Biochemist: The target is the UPF0235 protein TPL01_18150 from Sulfuriferula: MALTWFKTSGDSVQLFLHIQPGAKTTEIAGVHGDALKIRIAAAATEGKANAVLRTFIARTLGVSVRCVQIRSGEKGRRKILEIASLDDAAIQKLEQMGSGHGESA

The starting design is a 69-residue minibinder: SLSEEEIFQMVFMAMLALVEDFAEKGLSREDASEAFEYLVNFMKSQGASERSIDDLRETFDDLADAEFQ

Predicted complex (target, then binder):
């Protein structure tokens, strides 16, 4: 089944995320509609929240932080991230992020 | 006994606090970079991979660019 919260575009993958700042821990909260909901342990500025998000995604997928870019919604809760040069193994990790995570919170 | 990822997350949070504190107190980016290197040295002492260190540095540079004009 096609996943709605991320899509491939050439050599890159776009992630459609809904960010919930102010959390105690940074964690995936599950797929909600067309986005993956992520709770972010809050930072005082937009720069902190974005740094936490980029780092969380990079560490979860096993890619370098510099490969994770915010393409849209830098100041908003709905964000589009782009990850360059993902291989098939990292795409499988993406699929796992969106599935069966009810226990991981 | 902490895993590399647990150590990374602890140091990452310490780095966020460091940048905020130094910027708030009007200290320089150079001062923050010097303090940050103590965090890097701690990570190294715990056996962190080069990728973990590089990720930390990338994030520090991004934060410092935003916080220290």
């Amino acid at each position: 089944m096609a996943l709605t919260w991320f899509k491939t575009s050439g050599d890159s993958v776009q992630l459609f995320l809904h960010i919930q700042p102010g959390a105690k821990t940074t964690e995936i909260a599950g797929v909600h509609g067309d986005a993956l909901k992520i709770r972010i342990a809050a930072a005082a500025t937009e720069g902190k929240a974005n740094a936490v998000l980029r780092t969380f995604i990079a560490r979860t997928l096993g890619v370098s932080v510099r490969c994770v870019q915010i393409r849209s919604g830098e100041k908003g809760r709905r964000k589009i991230l782009e990850i360059a040069s993902l291989d098939d193994a990292a795409i499988q990790k993406l699929e796992q992020m969106g599935s069966g995570h009810g226990e991981s919170a | 006994s902490l895993s590399e990822e647990e150590i990374f997350q602890m140091v990452f949070m310490a780095m966020l606090a460091l940048v905020e504190d130094f910027a708030e107190k009007g200290l320089s980016r150079e001062d923050a970079s010097e303090a940050f290197e103590y965090l890097v040295n701690f990570m190294k002492s715990q056996g962190a991979s080069e990728r973990s260190i590089d990720d930390l540095r990338e994030t520090f540079d991004d934060l410092a660019d935003a916080e220290f004009q």

How does it sit?

Structural biologist: All the complexes are modelled, so structures and binding outcomes alike are predictions, not measurements. The binder uses its first and third helices. From helix 1, F8, F12 and L16 lie along the target helix bearing K48, V52, T55 and R59, while E5 and E20 form salt bridges to target R59 and K48. From helix 3, S52 and D55 also engage target R59, E58 and D62 pair with target R54, and L63 rests against target K48 and A51.

Biochemist: What does D55I do?

Structural biologist: The modelled interaction gets much weaker. Binder D55, in helix 3, forms a salt bridge with target R59, and both touches target V65 and hydrogen-bonds to its backbone. Isoleucine can make neither polar bond and simply leans against R59, which probably explains the loss. Binder E58 also trades its salt bridge to target R54 for hydrogen bonds to target S64 and V65. We keep the starting design.

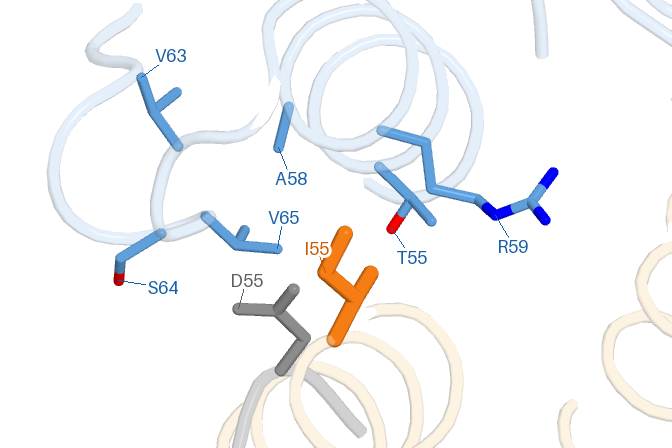
D55I near target R59 and V65, with the old side chain gray, the new one orange and target residues blue. Throughout, dashed lines are the polar contacts of just the one model drawn; the description keeps to bonds found in a majority of the models.

Biochemist: And F8E with L16D?

Structural biologist: That mutant is predicted to be strongly deleterious. These helix 1 residues cover target T55, R59 and K48, and with both made acidic there is no reliable docked arrangement to inspect. Lost nonpolar contact is a plausible cause, but I cannot divide it between the mutations.

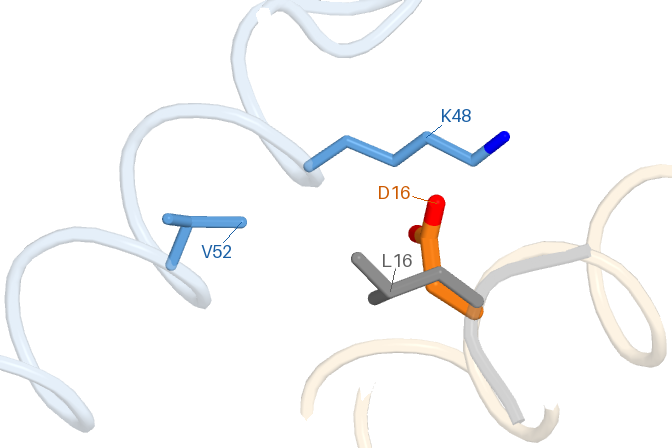
L16D beside target K48 and V52, with the mutant laid onto the earlier design's pose.

Biochemist: What about Y38G with E67S?

Structural biologist: The pair is expected to enhance affinity, and this becomes the working design. Binder position 38, in helix 2, has no consistent target contact before or after. In helix 3, E67 hydrogen-bonds to target T45, whereas serine only grazes target K48. These contacts don't explain the gain, and neither mutation can be credited alone.

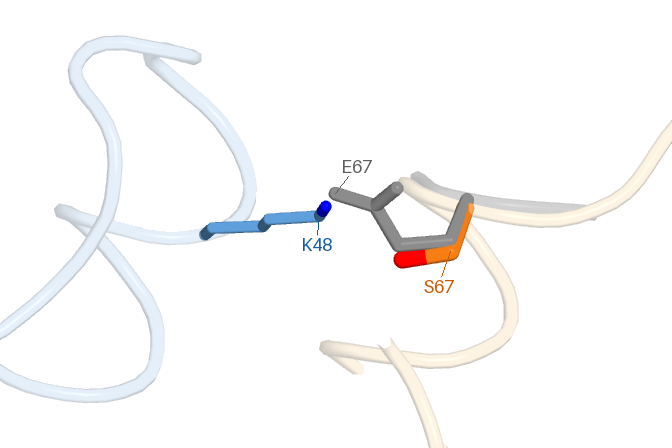
E67S near target K48, with the old binder laid onto the new pose.

Biochemist: How does E5K with R51H compare?

Structural biologist: The modelled interaction is far weaker, so neither is kept. Binder E5 loses its salt bridge to target R59, as one would expect when an acid becomes a base. Binder R51, in helix 3, reaches a target loop, bonding to the G62 backbone and touching V63, but the shorter histidine finds no lasting contact. Either loss could matter.

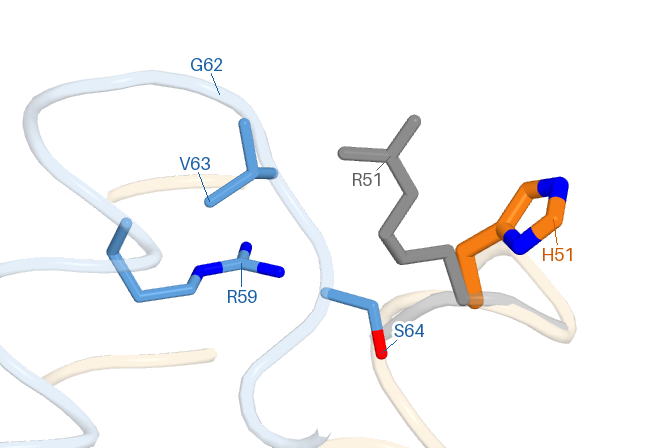
R51H near target R59, G62, V63 and S64.

Biochemist: Take D55F together with L63Q.

Structural biologist: Together they are expected to reduce affinity sharply. The phenylalanine lies against target T55, A58 and R59 without the aspartate's polar bonds, and the glutamine only brushes target A51 and R54, where leucine sat against K48 and A51. The binder shifts, and its R51 and S52 lose their hydrogen bonds. The earlier isoleucine makes me suspect position 55, though this pair cannot establish that.

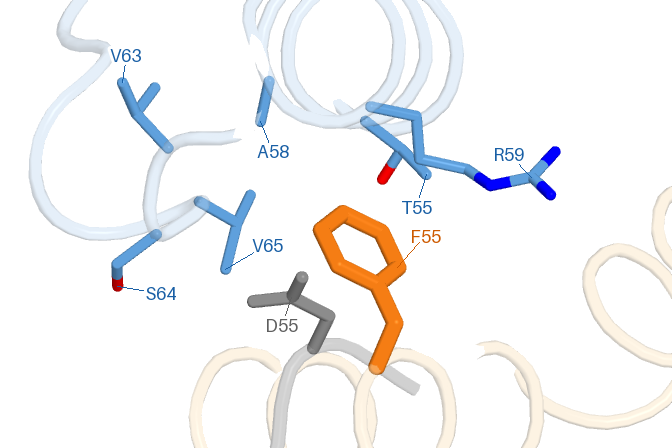
D55F among target T55, A58, R59 and V65.

Biochemist: And D55K alone?

Structural biologist: It is predicted to be highly deleterious, and the binder no longer settles into a trustworthy position. The mutation puts a positive charge where aspartate pairs with target R59, so repulsion may compound the loss of the polar bonds.

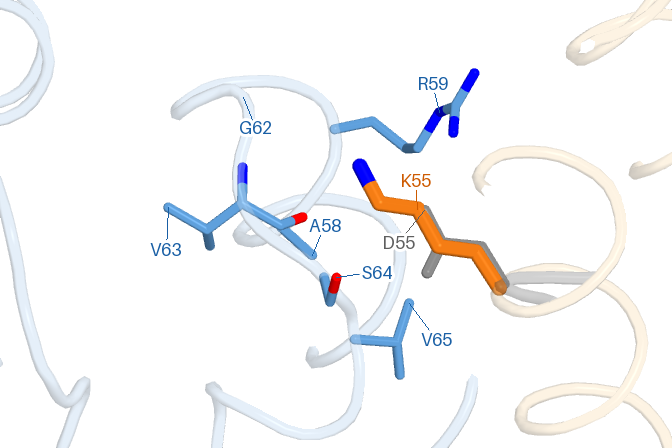
D55K near target R59 and V65, with the mutant laid onto the earlier design's pose.

Biochemist: What happens with E58V?

Structural biologist: The modelled interaction gets stronger, so E58V joins the working design. This helix 3 glutamate has salt bridges to target R54 and R66. Valine gives them up but stays against target V65 and R66, while binder D54 picks up a salt bridge to R66. I infer that a compact nonpolar group suits this patch when a neighbor can pair with the arginine.

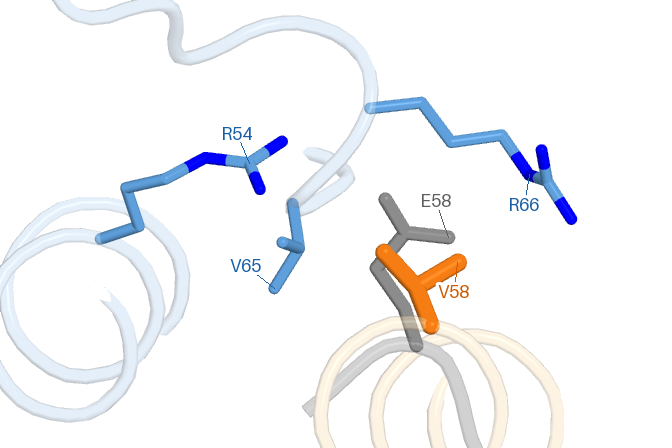
E58V beside target R54, V65 and R66.

Biochemist: What about F8D?

Structural biologist: A large reduction in affinity is expected. The binder's phenylalanine covers target T55 and R59, whereas aspartate hardly reaches R59. Binder Q9 gains a hydrogen bond to that arginine, but E5 and S52 lose their bonds to it. The ring may help hold R59 where its polar partners can reach it.

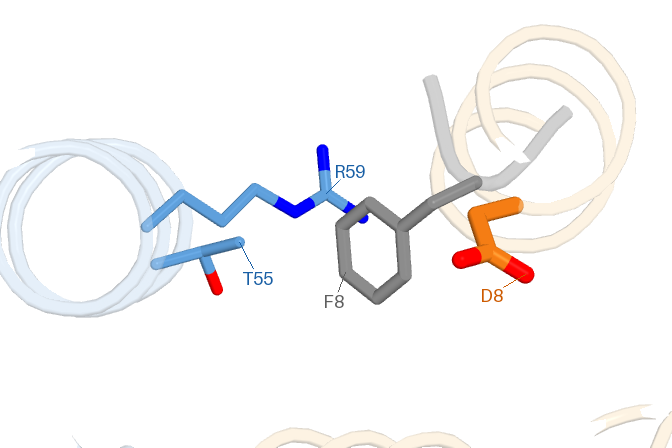
F8D next to target T55 and R59.

Biochemist: And S52P with D55A?

Structural biologist: This mutant is predicted to be severely deleterious. Proline lacks the hydroxyl that binder S52 offers target R59, and alanine loses the aspartate's salt bridge and backbone hydrogen bond, only skimming target V65. Binder R51 also comes away from target V63 and S64. Both mutations remove a partner of R59, so either could contribute.

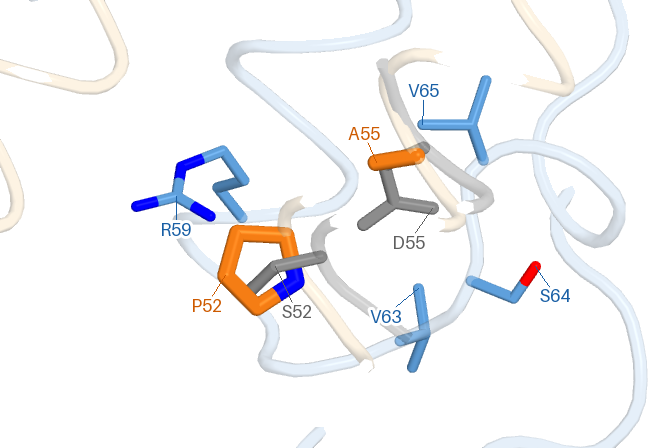
S52P and D55A near target R59 and V65.

Biochemist: How does L63Q do by itself?

Structural biologist: It is predicted to be about neutral, and the working design keeps leucine. Glutamine exchanges contact with target K48 and A51 for a hydrogen bond to the target G47 backbone. Binder F12 gains contact with A51, while binder T59 loses its bond to target T55. These changes may cancel. The result also points to D55F as the main problem in the earlier pair, although the background now includes E58V.

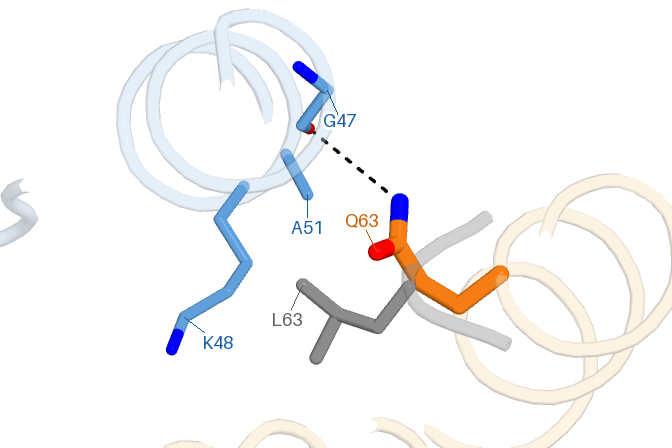
L63Q beside target G47, K48 and A51.

Biochemist: What does Q9F do?

Structural biologist: The modelled interaction gets weaker. The helix 1 glutamine only grazes target R59, while phenylalanine lies against target F56, R59 and A105. Meanwhile binder V58 loses touch with target V65, so the extra bulk may disturb how helix 3 sits. Glutamine stays.

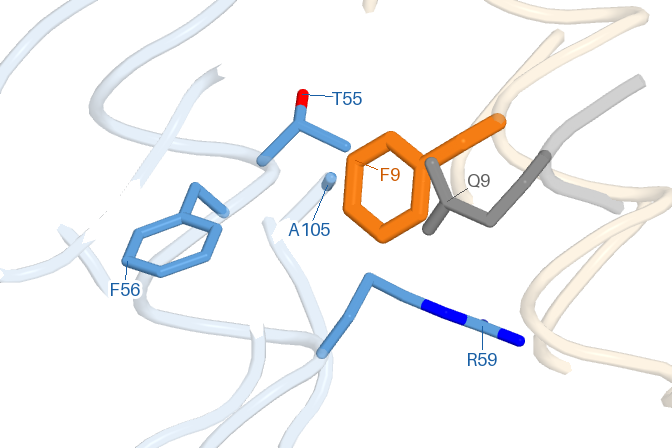
Q9F near target F56, R59 and A105.

Biochemist: And D54E?

Structural biologist: It is expected to reduce affinity greatly. Either acid at this helix 3 position forms a salt bridge with target R66, but with glutamate, binder R51 loses contact with target V63 and S64. The longer side chain may disturb the fit along that loop, though the contacts hardly account for so large an effect.

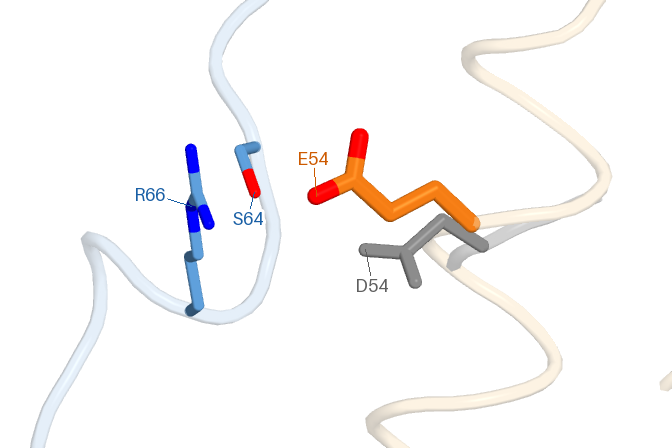
D54E beside target S64 and R66.

Biochemist: What about S52E?

Structural biologist: The mutation is predicted to be deleterious. Glutamate replaces the serine's hydrogen bond to target R59 with a salt bridge, but binder D55 loses its own salt bridge there. Binder E5 also stops resting against R59, and V58 leaves target V65. The new acid seems to compete with the arginine's existing partners.

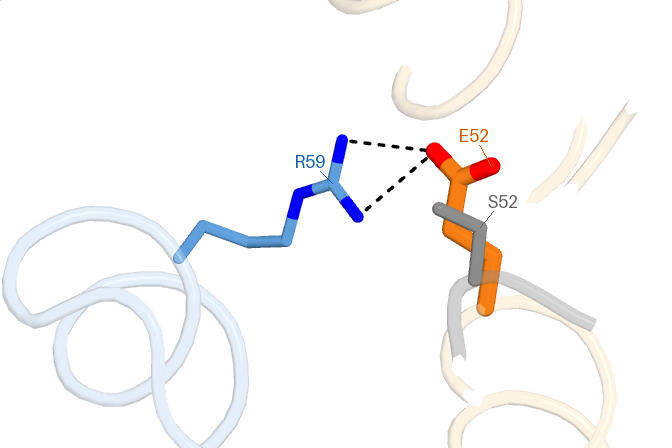
S52E next to target R59.

Biochemist: How does L16Q fare?

Structural biologist: It is expected to enhance affinity and is carried into the working design. At this stage the helix 1 leucine lies against target V52, while glutamine hydrogen-bonds to the backbone of target A41, in a loop. A long, uncharged polar side chain seems to suit that backbone. Polarity at binder position 16 is therefore unlikely to be enough to explain the F8E and L16D result.

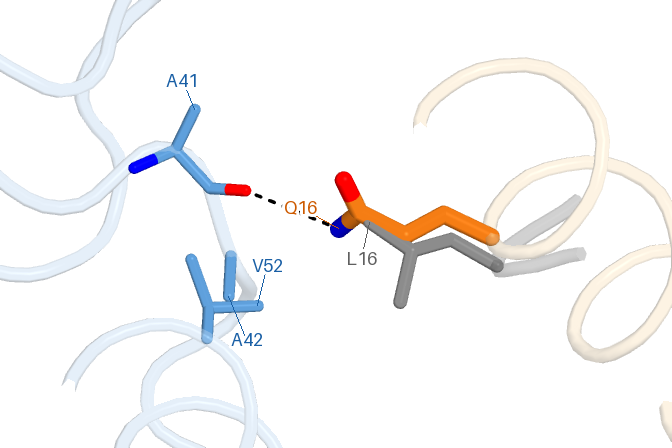
L16Q near target A41, A42 and V52.

Biochemist: And T59V?

Structural biologist: The modelled interaction weakens, so threonine stays. Binder T59, in helix 3, hydrogen-bonds to target T55. Valine has a similar shape but no hydroxyl, and touches target V65 instead. Binder Q16 also loses its bond to target A41, and R51 its contact with target V63, suggesting that the hydroxyl helps position the binder.

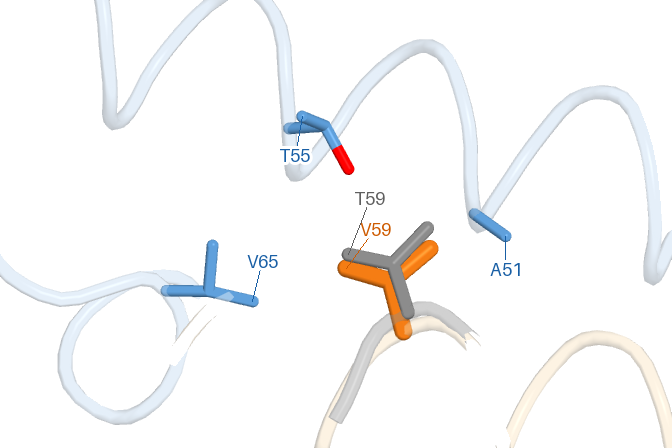
T59V among target A51, T55 and V65.

Biochemist: What does F8I do?

Structural biologist: It is predicted to be strongly deleterious. Isoleucine still touches target R59 but misses target T55. Binder F12 leaves target V52, and binder S52 and D55 lose their bonds to R59. Taken with F8D, this suggests that the site needs the broad ring, and that being nonpolar is not enough.

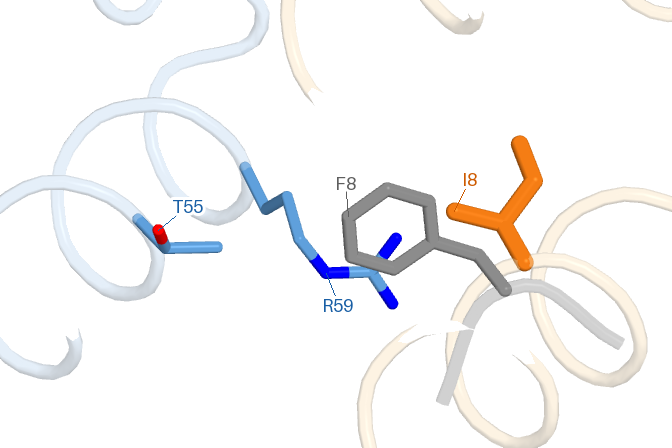
F8I beside target T55 and R59.

Biochemist: Which design is best overall?

Structural biologist: The one carrying L16Q, Y38G, E58V and E67S. Its modelled interaction is much stronger than the starting design's, and its interface is predicted with confidence.

Its sequence is: SLSEEEIFQMVFMAMQALVEDFAEKGLSREDASEAFEGLVNFMKSQGASERSIDDLRVTFDDLADASFQ

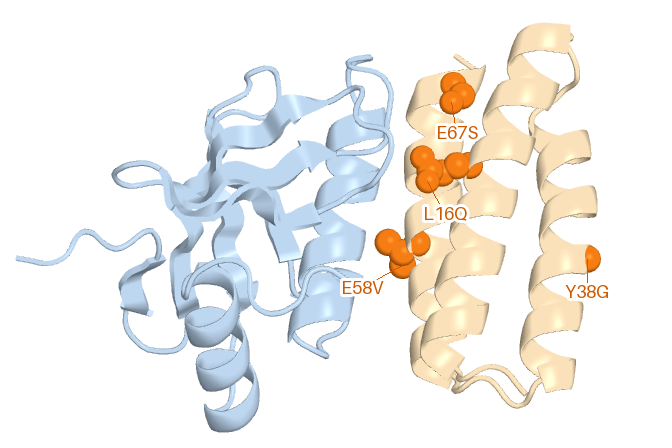
The whole final complex, with the target pale blue, the binder pale orange and side chains that differ from the start as orange spheres.

Biochemist: So what does this target want from a binder?

Structural biologist: The predictions favor a close fit around target R59: an aromatic ring at binder position 8, a small hydrogen-bonding serine at 52, and an aspartate at 55 that also bonds to the target V65 backbone. Binder E5 and R51 support this region, though they were only changed together.

Nearby, they favor a short acid at binder 54 for target R66, a compact nonpolar residue at 58 against target V65, a hydroxyl at 59 for target T55, and glutamine at 16 for the target A41 backbone. Binder F12 and D62 make contacts too but were never varied, and position 63 tolerates leucine or glutamine.

They disfavor nonpolar or positive residues at binder 55, losing the ring at 8, adding one at 9, lengthening the acid at 54, and crowding target R59 with another acid at 52. On this surface, a new contact tends not to pay when it displaces those already in place.